The target is an AraC family transcriptional regulator from Enterobacterales, possibly just one domain of it. The site spans several helices and the loops beside them, mixing aromatic side chains with charged ones. Every structure and outcome here is computed, and none is measured.

Target: MRRMFLRYTGKTPKEYYLDARLDLALSLLKQQGNSVGEVADTLNFFDSFHFSKAFKHKFGYAPSAVLKNTDQHPTDASPHN

Starting antibody Fv: VH: QVQLQQSGGGLVQPGGSMKIFCAASGFDLDDNAIDWVRQSPEKGLEWVAEIYFMNGTPETYYAESVKGRFTITRDDSKSRMSLQMNSLRAEDTGIYYCSGFEGFTSYWGQGTTVTVSS VL: DIQLTQTPLSLPVSLGDQASISCRSSQSLNYRNGRAFLHWYLQKPGQSPKLLIYKVSNRASGVPDRFSGSGSGTDFTLKISSVEAEDLGVYFCSQGKTDRTFGGGTKLEIK

The predicted pose of the binder on its target:
Amino acid sequence: MRRMFLRYTGKTPKEYYLDARLDLALSLLKQQGNSVGEVADTLNFFDSFHFSKAFKHKFGYAPSAVLKNTDQHPTDASPHN
Amino acid sequence: QVQLQQSGGGLVQPGGSMKIFCAASGFDLDDNAIDWVRQSPEKGLEWVAEIYFMNGTPETYYAESVKGRFTITRDDSKSRMSLQMNSLRAEDTGIYYCSGFEGFTSYWGQGTTVTVSS
Amino acid sequence: DIQLTQTPLSLPVSLGDQASISCRSSQSLNYRNGRAFLHWYLQKPGQSPKLLIYKVSNRASGVPDRFSGSGSGTDFTLKISSVEAEDLGVYFCSQGKTDRTFGGGTKLEIK
């Protein structure tokens, strides 16, 4: 199972799980009413400090940038924590 | 069994440099962060830096008090990381811990003492 | 930068006493659902810190029932219902909302 998982996904189960959690995080942040901390808690991150770093590593912008874009029509707002 | 084994440290003059190490066993670096946290009598526990791995690509983060002076590097073949500390100051004196998490299970190295004194 | 202030700095006790340690933050640690990333560590003499309580009230693996955490917003408390000799050491609170910071510590020691 682990060896087949690596061949299918190109990742260990742990890497795939983290990668999937961050994809779900992006989806949850796009929904109205979710905060960075709520998403980090729901997805079992140790805290929002570590969550935000993992998220920014994968997507290139902080989770707070998703909330700003979701809550209002995008202008030239810059990503930030 | 997860272990974070630390080595290095000692006495260094202000303005000097030092490298300290953290070796991980039983801990998968490819999905985890390793933090450096230091402890001193004046400031207590202070987050210093983090190295984070995803898909074998590391990224590093530093507290403002050490940015530009401290650098985390890794040795992928040994699951070992180092903290290179340059332009050391008296206020950098303390016990340096490496620390990691798997979910809400926390792992800490035994600590490495760095003393910056004339 | 979120500052954590612990009181008392030193807490002398007799074995079997209840102990209570306070952690106050300079700003609310709550995220919107009323939960907070506020953690407690115990550092025994000559050892590194060990996670004791995570997210206010959850005991880490292997932590006895005599430890409990509570609080919200800016005010958090760690309680030990009946102090044992192995509980002696320094307790630190920690938070990870926007930065990662630690309280100054509370030394639990025998009278």
């Amino acid at each position: 199972m682990r060896r087949m998982f690596l061949r299918y996904t190109g990742k260990t189960p742990k890497e795939y799980y983290l990668d999937a959690r961050l994809d779900l995080a992006l989806s949850l942040l796009k929904q109205q009413g979710n905060s960075v901390g709520e998403v980090a808690d729901t997805l079992n991150f140790f805290d929002s400090f570590h969550f935000s770093k993992a998220f920014k590593h994968k997507f290139g912008y902080a989770p707070s940038a998703v909330l700003k874009n979701t809550d209002q029509h995008p202008t030239d707002a810059s990503p930030h924590n | 069994q997860v272990q974070l084994q630390q080595s290095g440290g000692g006495l260094v003059q202000p303005g000097g440099s030092m490298k300290i190490f953290c070796a991980a066993s039983g801990f998968d670096l490819d999905d985890n962060a390793i933090d450096w946290v230091r402890q001193s009598p004046e400031k207590g526990l202070e987050w210093v830096a983090e190295i984070y791995f995803m898909n074998g690509t590391p990224e590093t983060y530093y507290a403002e008090s050490v940015k530009g002076r401290f650098t985390i590097t890794r040795d992928d073949s040994k699951s070992r990381m180092s903290l290179q500390m340059n332009s050391l100051r008296a206020e950098d004196t303390g016990i340096y811990y490496c620390s990691g998490f798997e979910g809400f299970t926390s792992y800490w190295g035994q600590g490495t003492t760095v003393t910056v004194s004339s | 930068d979120i500052q954590l202030t612990q009181t008392p700095l030193s807490l002398p006790v007799s074995l079997g006493d209840q102990a209570s340690i306070s952690c106050r933050s300079s700003q609310s640690l709550n995220y919107r659902n009323g939960r907070a990333f506020l953690h407690w560590y115990l550092q025994k003499p000559g050892q590194s810190p060990k996670l004791l309580i995570y997210k206010v009230s959850n005991r880490a693996s292997g932590v006895p029932d005599r430890f409990s955490g509570s609080g919200s917003g800016t005010d958090f408390t760690l309680k030990i219902s009946s102090v044992e000799a192995e509980d002696l050491g320094v307790y630190f609170c920690s938070q990870g909302k926007t930065d990662r910071t630690f309280g100054g510590g509370t030394k639990l020691e025998i009278k």

Numbering is sequential along each chain. The heavy chain meets target K14, E15 and H57, the light chain meets target G37 to D41, and both reach the stretch from F46 to H50. The baseline is the best design so far, and each new design is built on it.

The first swap is light-chain F37→L, in CDR-L1, where the phenylalanine lies against target G37, A40, D41, F46, D47 and S48. Predicted binding is weaker. The model finds no reliable placement for the antibody, perhaps because leucine cannot cover this surface as a flat ring does.

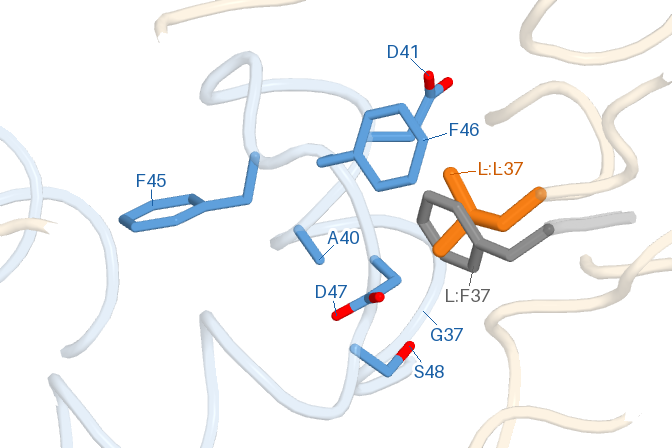
Light-chain F37→L beside target G37, D41 and F46, with the old side chain gray, the new one orange and target residues blue. Here and below, any dashes link polar atoms that lie close in one sampled model; the text goes by what most predictions agree on, which may be fewer bonds.

Light-chain H39→R/G96→A/K97→R/D99→G alters CDR-L1 and CDR-L3. H39 hydrogen-bonds to the backbone of target F46, G96 pairs backbone to backbone with target S48 and F49, and K97 and D99 graze F49. Predicted affinity is lower. No dependable complex emerges, and the swaps cannot be judged separately.

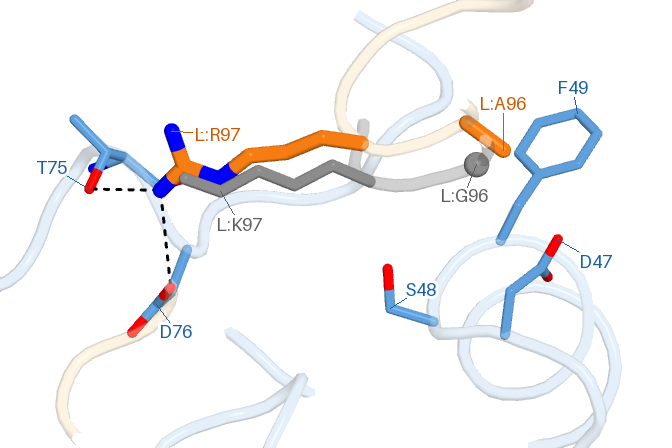
Light-chain K97→R/G96→A near target D47, S48 and F49.

Heavy-chain D28→Y/F104→N comes with light-chain F37→T/T98→G. F104, in CDR-H3, rests on target N44, F45 and F46, and F37 flanks F46 too. T98 brushes target F49, while D28 has no steady partner. The design is less likely to bind, by the model. Its docking is uncertain, plausibly because small polar residues replace two rings around target F46.

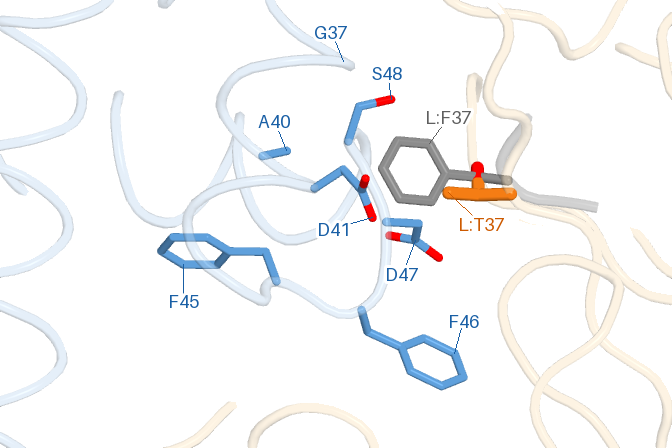
Light-chain F37→T with target G37, D41, F46 and S48.

Next is heavy-chain N32→D/T57→H with light-chain R35→K/K97→Y. N32 grazes target K14, T57 makes a backbone hydrogen bond with target H57, R35 forms a salt bridge with target D41, and K97 skims target S48 and F49. Predicted affinity is about unchanged, and the baseline stays. D32 gains a salt bridge to K14 and Y97 a backbone bond to F49, but the new histidine and lysine hardly reach their partners. Gains and losses may cancel.

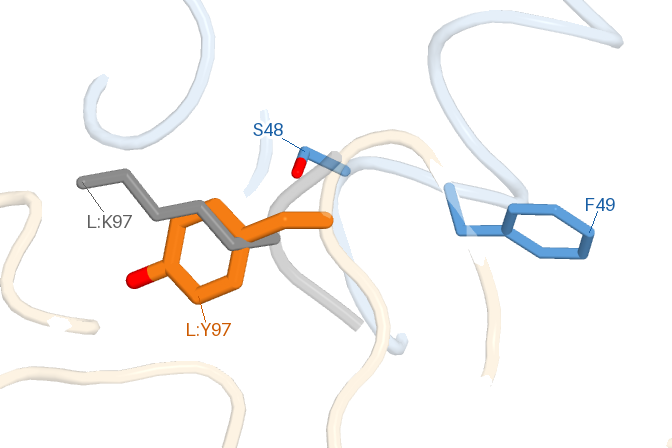
Light-chain K97→Y beside target S48 and F49.

Light-chain K97→N on its own replaces the lysine at the edge of target S48 and F49. Predicted binding is stronger, and this becomes the baseline. N97 forms a backbone-to-backbone hydrogen bond with F49. Since tyrosine also allowed that bond, the benefit probably lies in how the loop sits.

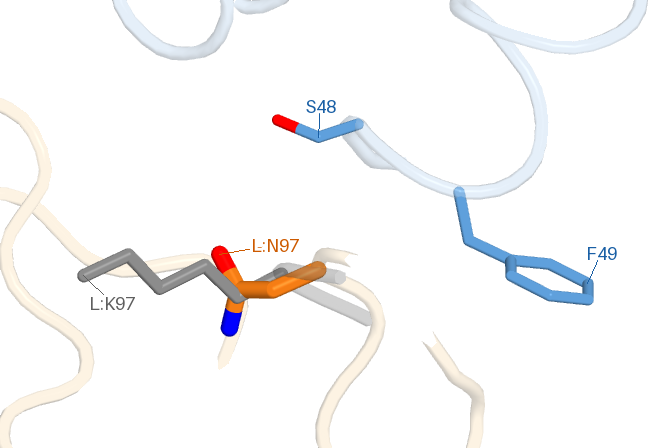
Light-chain K97→N beside target S48 and F49.

Heavy-chain D31→S/Y52→I joins light-chain R35→T/G96→A. D31, in CDR-H1, contacts target K14, E15 and L18, and Y52, in CDR-H2, contacts target L18, A54 and H57. R35 pairs with target D41, and G96 with the backbone of target S48 and F49. Predicted affinity is much lower. No credible binding mode remains, which may reflect several anchors being disturbed at once.

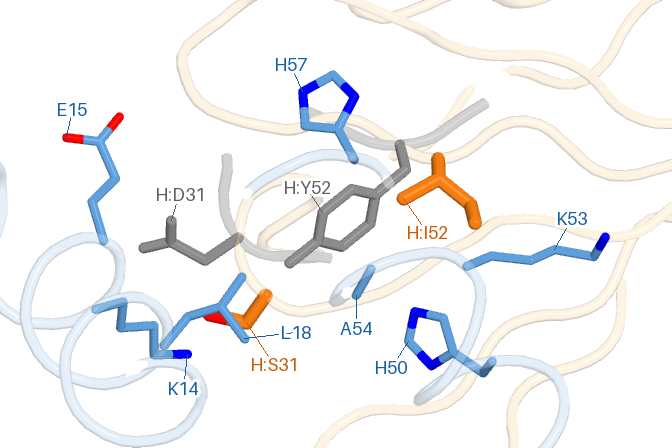
Heavy-chain D31→S/Y52→I near target E15, L18, A54 and H57.

Another design combines heavy-chain T57→I/G103→S with light-chain G96→L/N97→D. T57 bonds to target H57, G103 brushes target F46, and G96 and N97 hold the backbone at target F49. The set is predicted to be very harmful. The model cannot settle on a complex. A leucine at 96 may crowd the close backbone approach that glycine permits, though that swap is not isolated.

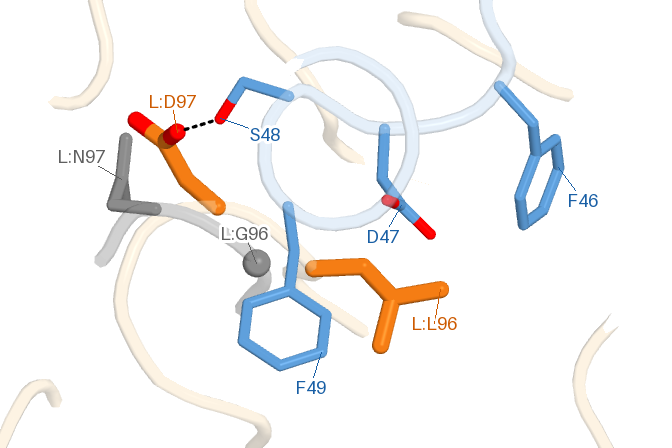
Light-chain G96→L/N97→D near target D47, S48 and F49.

Light-chain R100→M changes a CDR-L3 residue lying against target F49 and H50. The swap is predicted to be harmless but brings no gain, so it is not kept. Methionine touches the same residues, suggesting that a long side chain serves here with or without a charge.

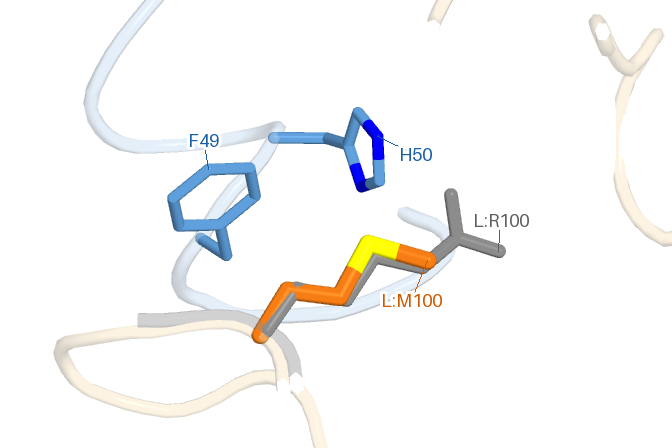
Light-chain R100→M against target F49 and H50.

Heavy-chain D30→F/D31→Y/F101→Y is paired with light-chain D99→G. Both heavy-chain aspartates sit near the like-charged target E15, although D31 also hydrogen-bonds to its backbone. F101 rests on target F46 and H50, and D99 grazes target F49. Predicted binding is weaker. Y31 contacts T12 and E15, F30 hardly reaches E15, and Y101 keeps the old partners. Hydrogen bonds from heavy-chain E59 to target H57 and light-chain N97 to target F49 disappear, possibly outweighing any relief of repulsion.

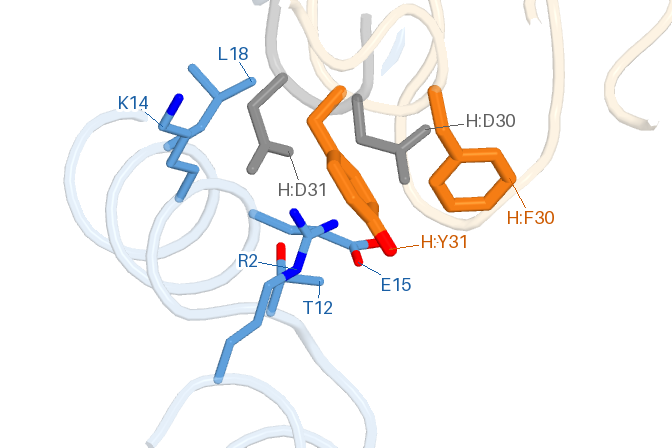
Heavy-chain D31→Y/D30→F near target T12, K14, E15 and L18.

Heavy-chain D31→G/M54→L goes in with light-chain R32→K/R100→M. D31 lies by target E15, M54 touches target D19, L22, H57 and K58, R32 has a salt bridge to target E38, and R100 meets target F49 and H50. Predicted affinity is higher, and all four swaps enter the baseline. G31 makes only faint contact, L54 sits on L18, H57 and K58, K32 touches E38 without the bridge, and M100 keeps F49. Heavy-chain N55 gains a backbone hydrogen bond with target E15. A better fit of CDR-H2 and less repulsion may both contribute, but no swap can take sole credit.

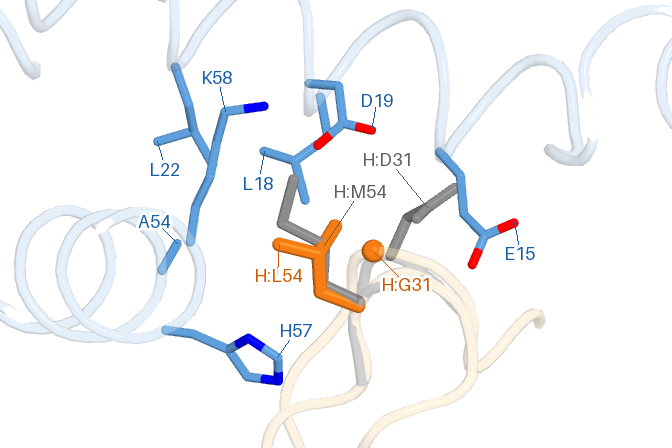
Heavy-chain M54→L/D31→G near target E15, L18, H57 and K58.

Heavy-chain D30→E/L54→V/F101→R is tested with light-chain F37→Y. D30 touches target T12 and E15, L54 covers target L18, H57 and K58, F101 meets target F46 and H50, and F37 spans the surface from target G37 to S48. By the model, this design is far less likely to bind. Y37 hydrogen-bonds to the backbone of G37 and D41 but loses A40, R101 bonds to H50, and E30 remains near E15. V54 loses K58, and the bond from heavy-chain N55 to E15 goes. The new polar contacts apparently do not repay the disturbed packing.

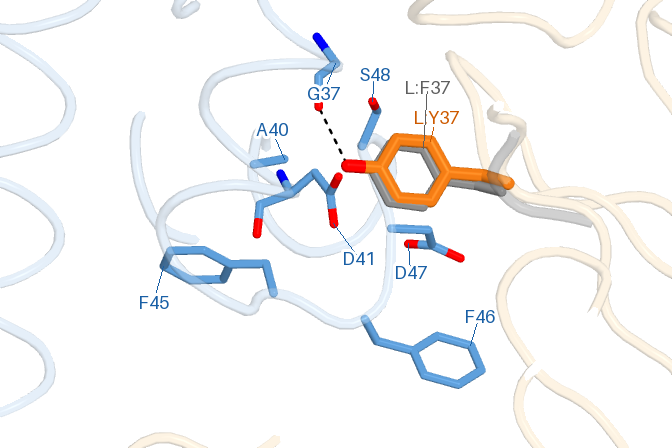
Light-chain F37→Y with target G37, A40, D41 and F46.

Heavy-chain D28→P/Y52→L accompanies light-chain R35→L/G96→Y. In this baseline D28 touches target K14, Y52 meets target L18, A54 and H57, R35 bridges to target D41, and G96 bonds to target S48 and F49. Predicted binding is much weaker. The antibody has no trustworthy placement, as in every earlier design that replaced G96, although other swaps were always present.

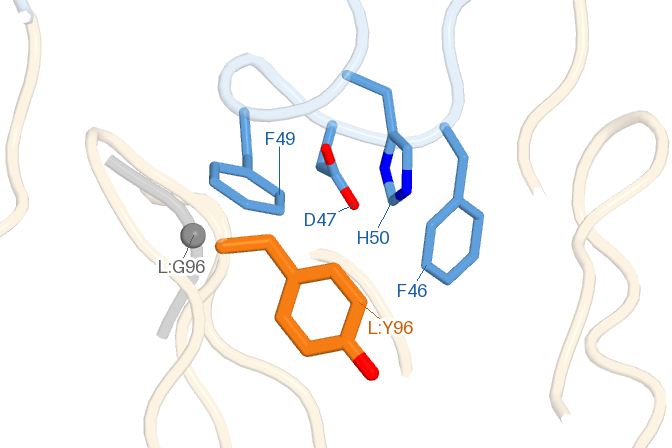
Light-chain G96→Y near target F46, D47, F49 and H50.

Heavy-chain D30→A removes an acid that touches target T12 and E15. Predicted affinity holds level, and D30 stays. Alanine still contacts E15, so either the repulsion costs little or losing T12 offsets the relief.

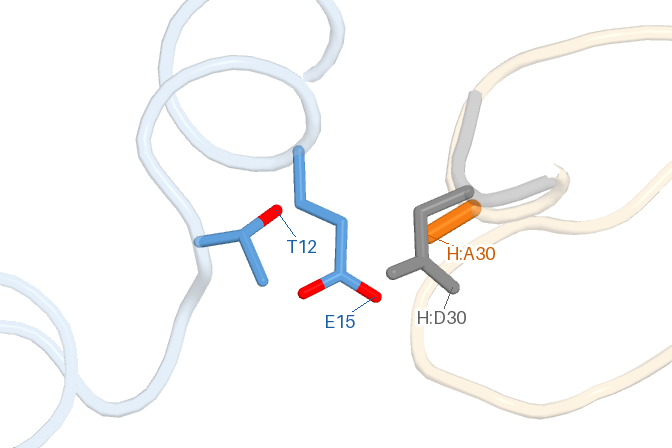
Heavy-chain D30→A beside target T12 and E15.

Heavy-chain Y52→H changes the ring that lies on target L18, A54 and H57. The swap is predicted to be helpful and is carried into the baseline. H52 gives up L18 but keeps A54 and hydrogen-bonds with target H57. Heavy-chain T57 adds a bond to H57, and light-chain G96 one to target S48. The smaller polar ring seems to let CDR-H2 engage H57 more closely.

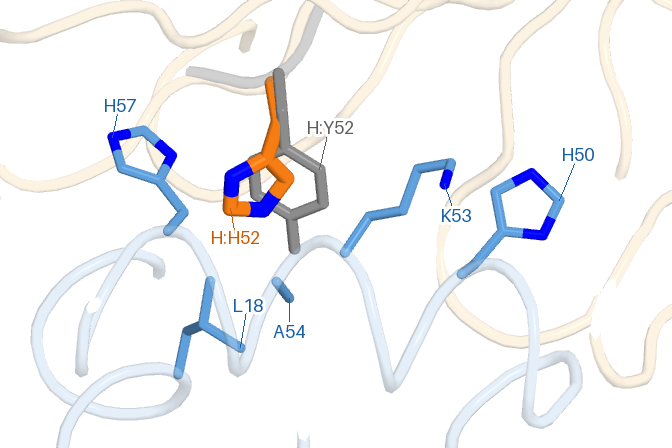
Heavy-chain Y52→H near target L18, A54 and H57.

Heavy-chain H52→Y/L54→M with light-chain K32→R/M100→R restores four starting residues. H52 and L54 both contact target H57, K32 touches target E38, and M100 rests on target F49 and H50. Predicted affinity is far lower. R32 regains its salt bridge and M54 reaches D19 and L22, but Y52 keeps only A54, and the added bonds from heavy-chain T57 and light-chain G96 vanish. G31 and N97 remain, so they appear insufficient to sustain the gains.

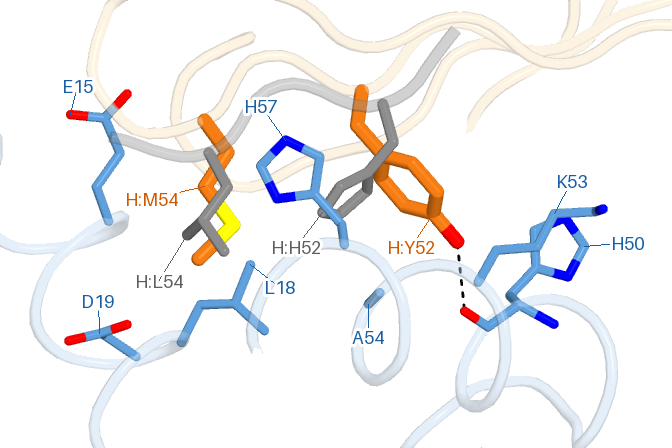
Heavy-chain L54→M/H52→Y near target L18, D19, A54 and H57.

The best design overall carries heavy-chain D31→G/Y52→H/M54→L and light-chain R32→K/K97→N/R100→M. Its predicted binding is far stronger than that of the start, with moderate confidence in the modelled interface.

Final Fv: VH: QVQLQQSGGGLVQPGGSMKIFCAASGFDLDGNAIDWVRQSPEKGLEWVAEIHFLNGTPETYYAESVKGRFTITRDDSKSRMSLQMNSLRAEDTGIYYCSGFEGFTSYWGQGTTVTVSS VL: DIQLTQTPLSLPVSLGDQASISCRSSQSLNYKNGRAFLHWYLQKPGQSPKLLIYKVSNRASGVPDRFSGSGSGTDFTLKISSVEAEDLGVYFCSQGNTDMTFGGGTKLEIK

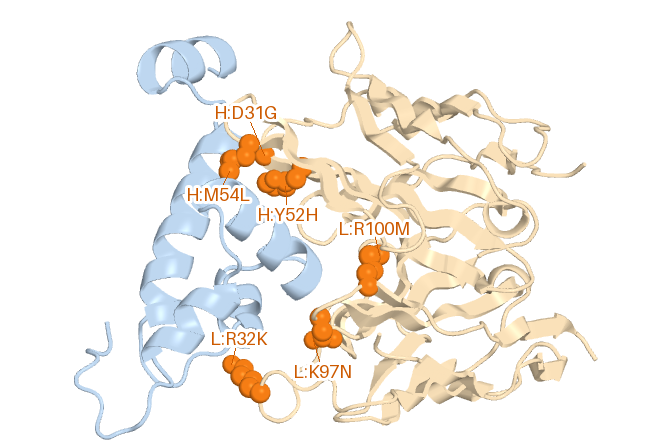
The final complex, with the target pale blue, the binder pale orange and side chains that differ from the start as orange spheres.

The predictions favor aromatic packing around target F46, supplied by light-chain F37 and heavy-chain F101 and F104. At target S48 and F49 they favor backbone pairing through light-chain G96 and N97, with a long side chain, methionine or arginine, at light-chain 100. Target H57 is best met by a small hydrogen-bonding ring at heavy-chain 52, with T57 and L54 alongside. The best design also keeps salt bridges from light-chain R35 and K55 to target D41, and from heavy-chain D28 and E102 to target R2 and K14, though none is tested alone.

The predictions argue against leucine at light-chain 37. On the weaker evidence of combined swaps, they also disfavor threonine or tyrosine there, any side chain at light-chain 96, aliphatic residues at heavy-chain 52, and bulky rings at heavy-chain 30 and 31. Removing a like charge or adding a salt bridge does not by itself assure higher predicted affinity.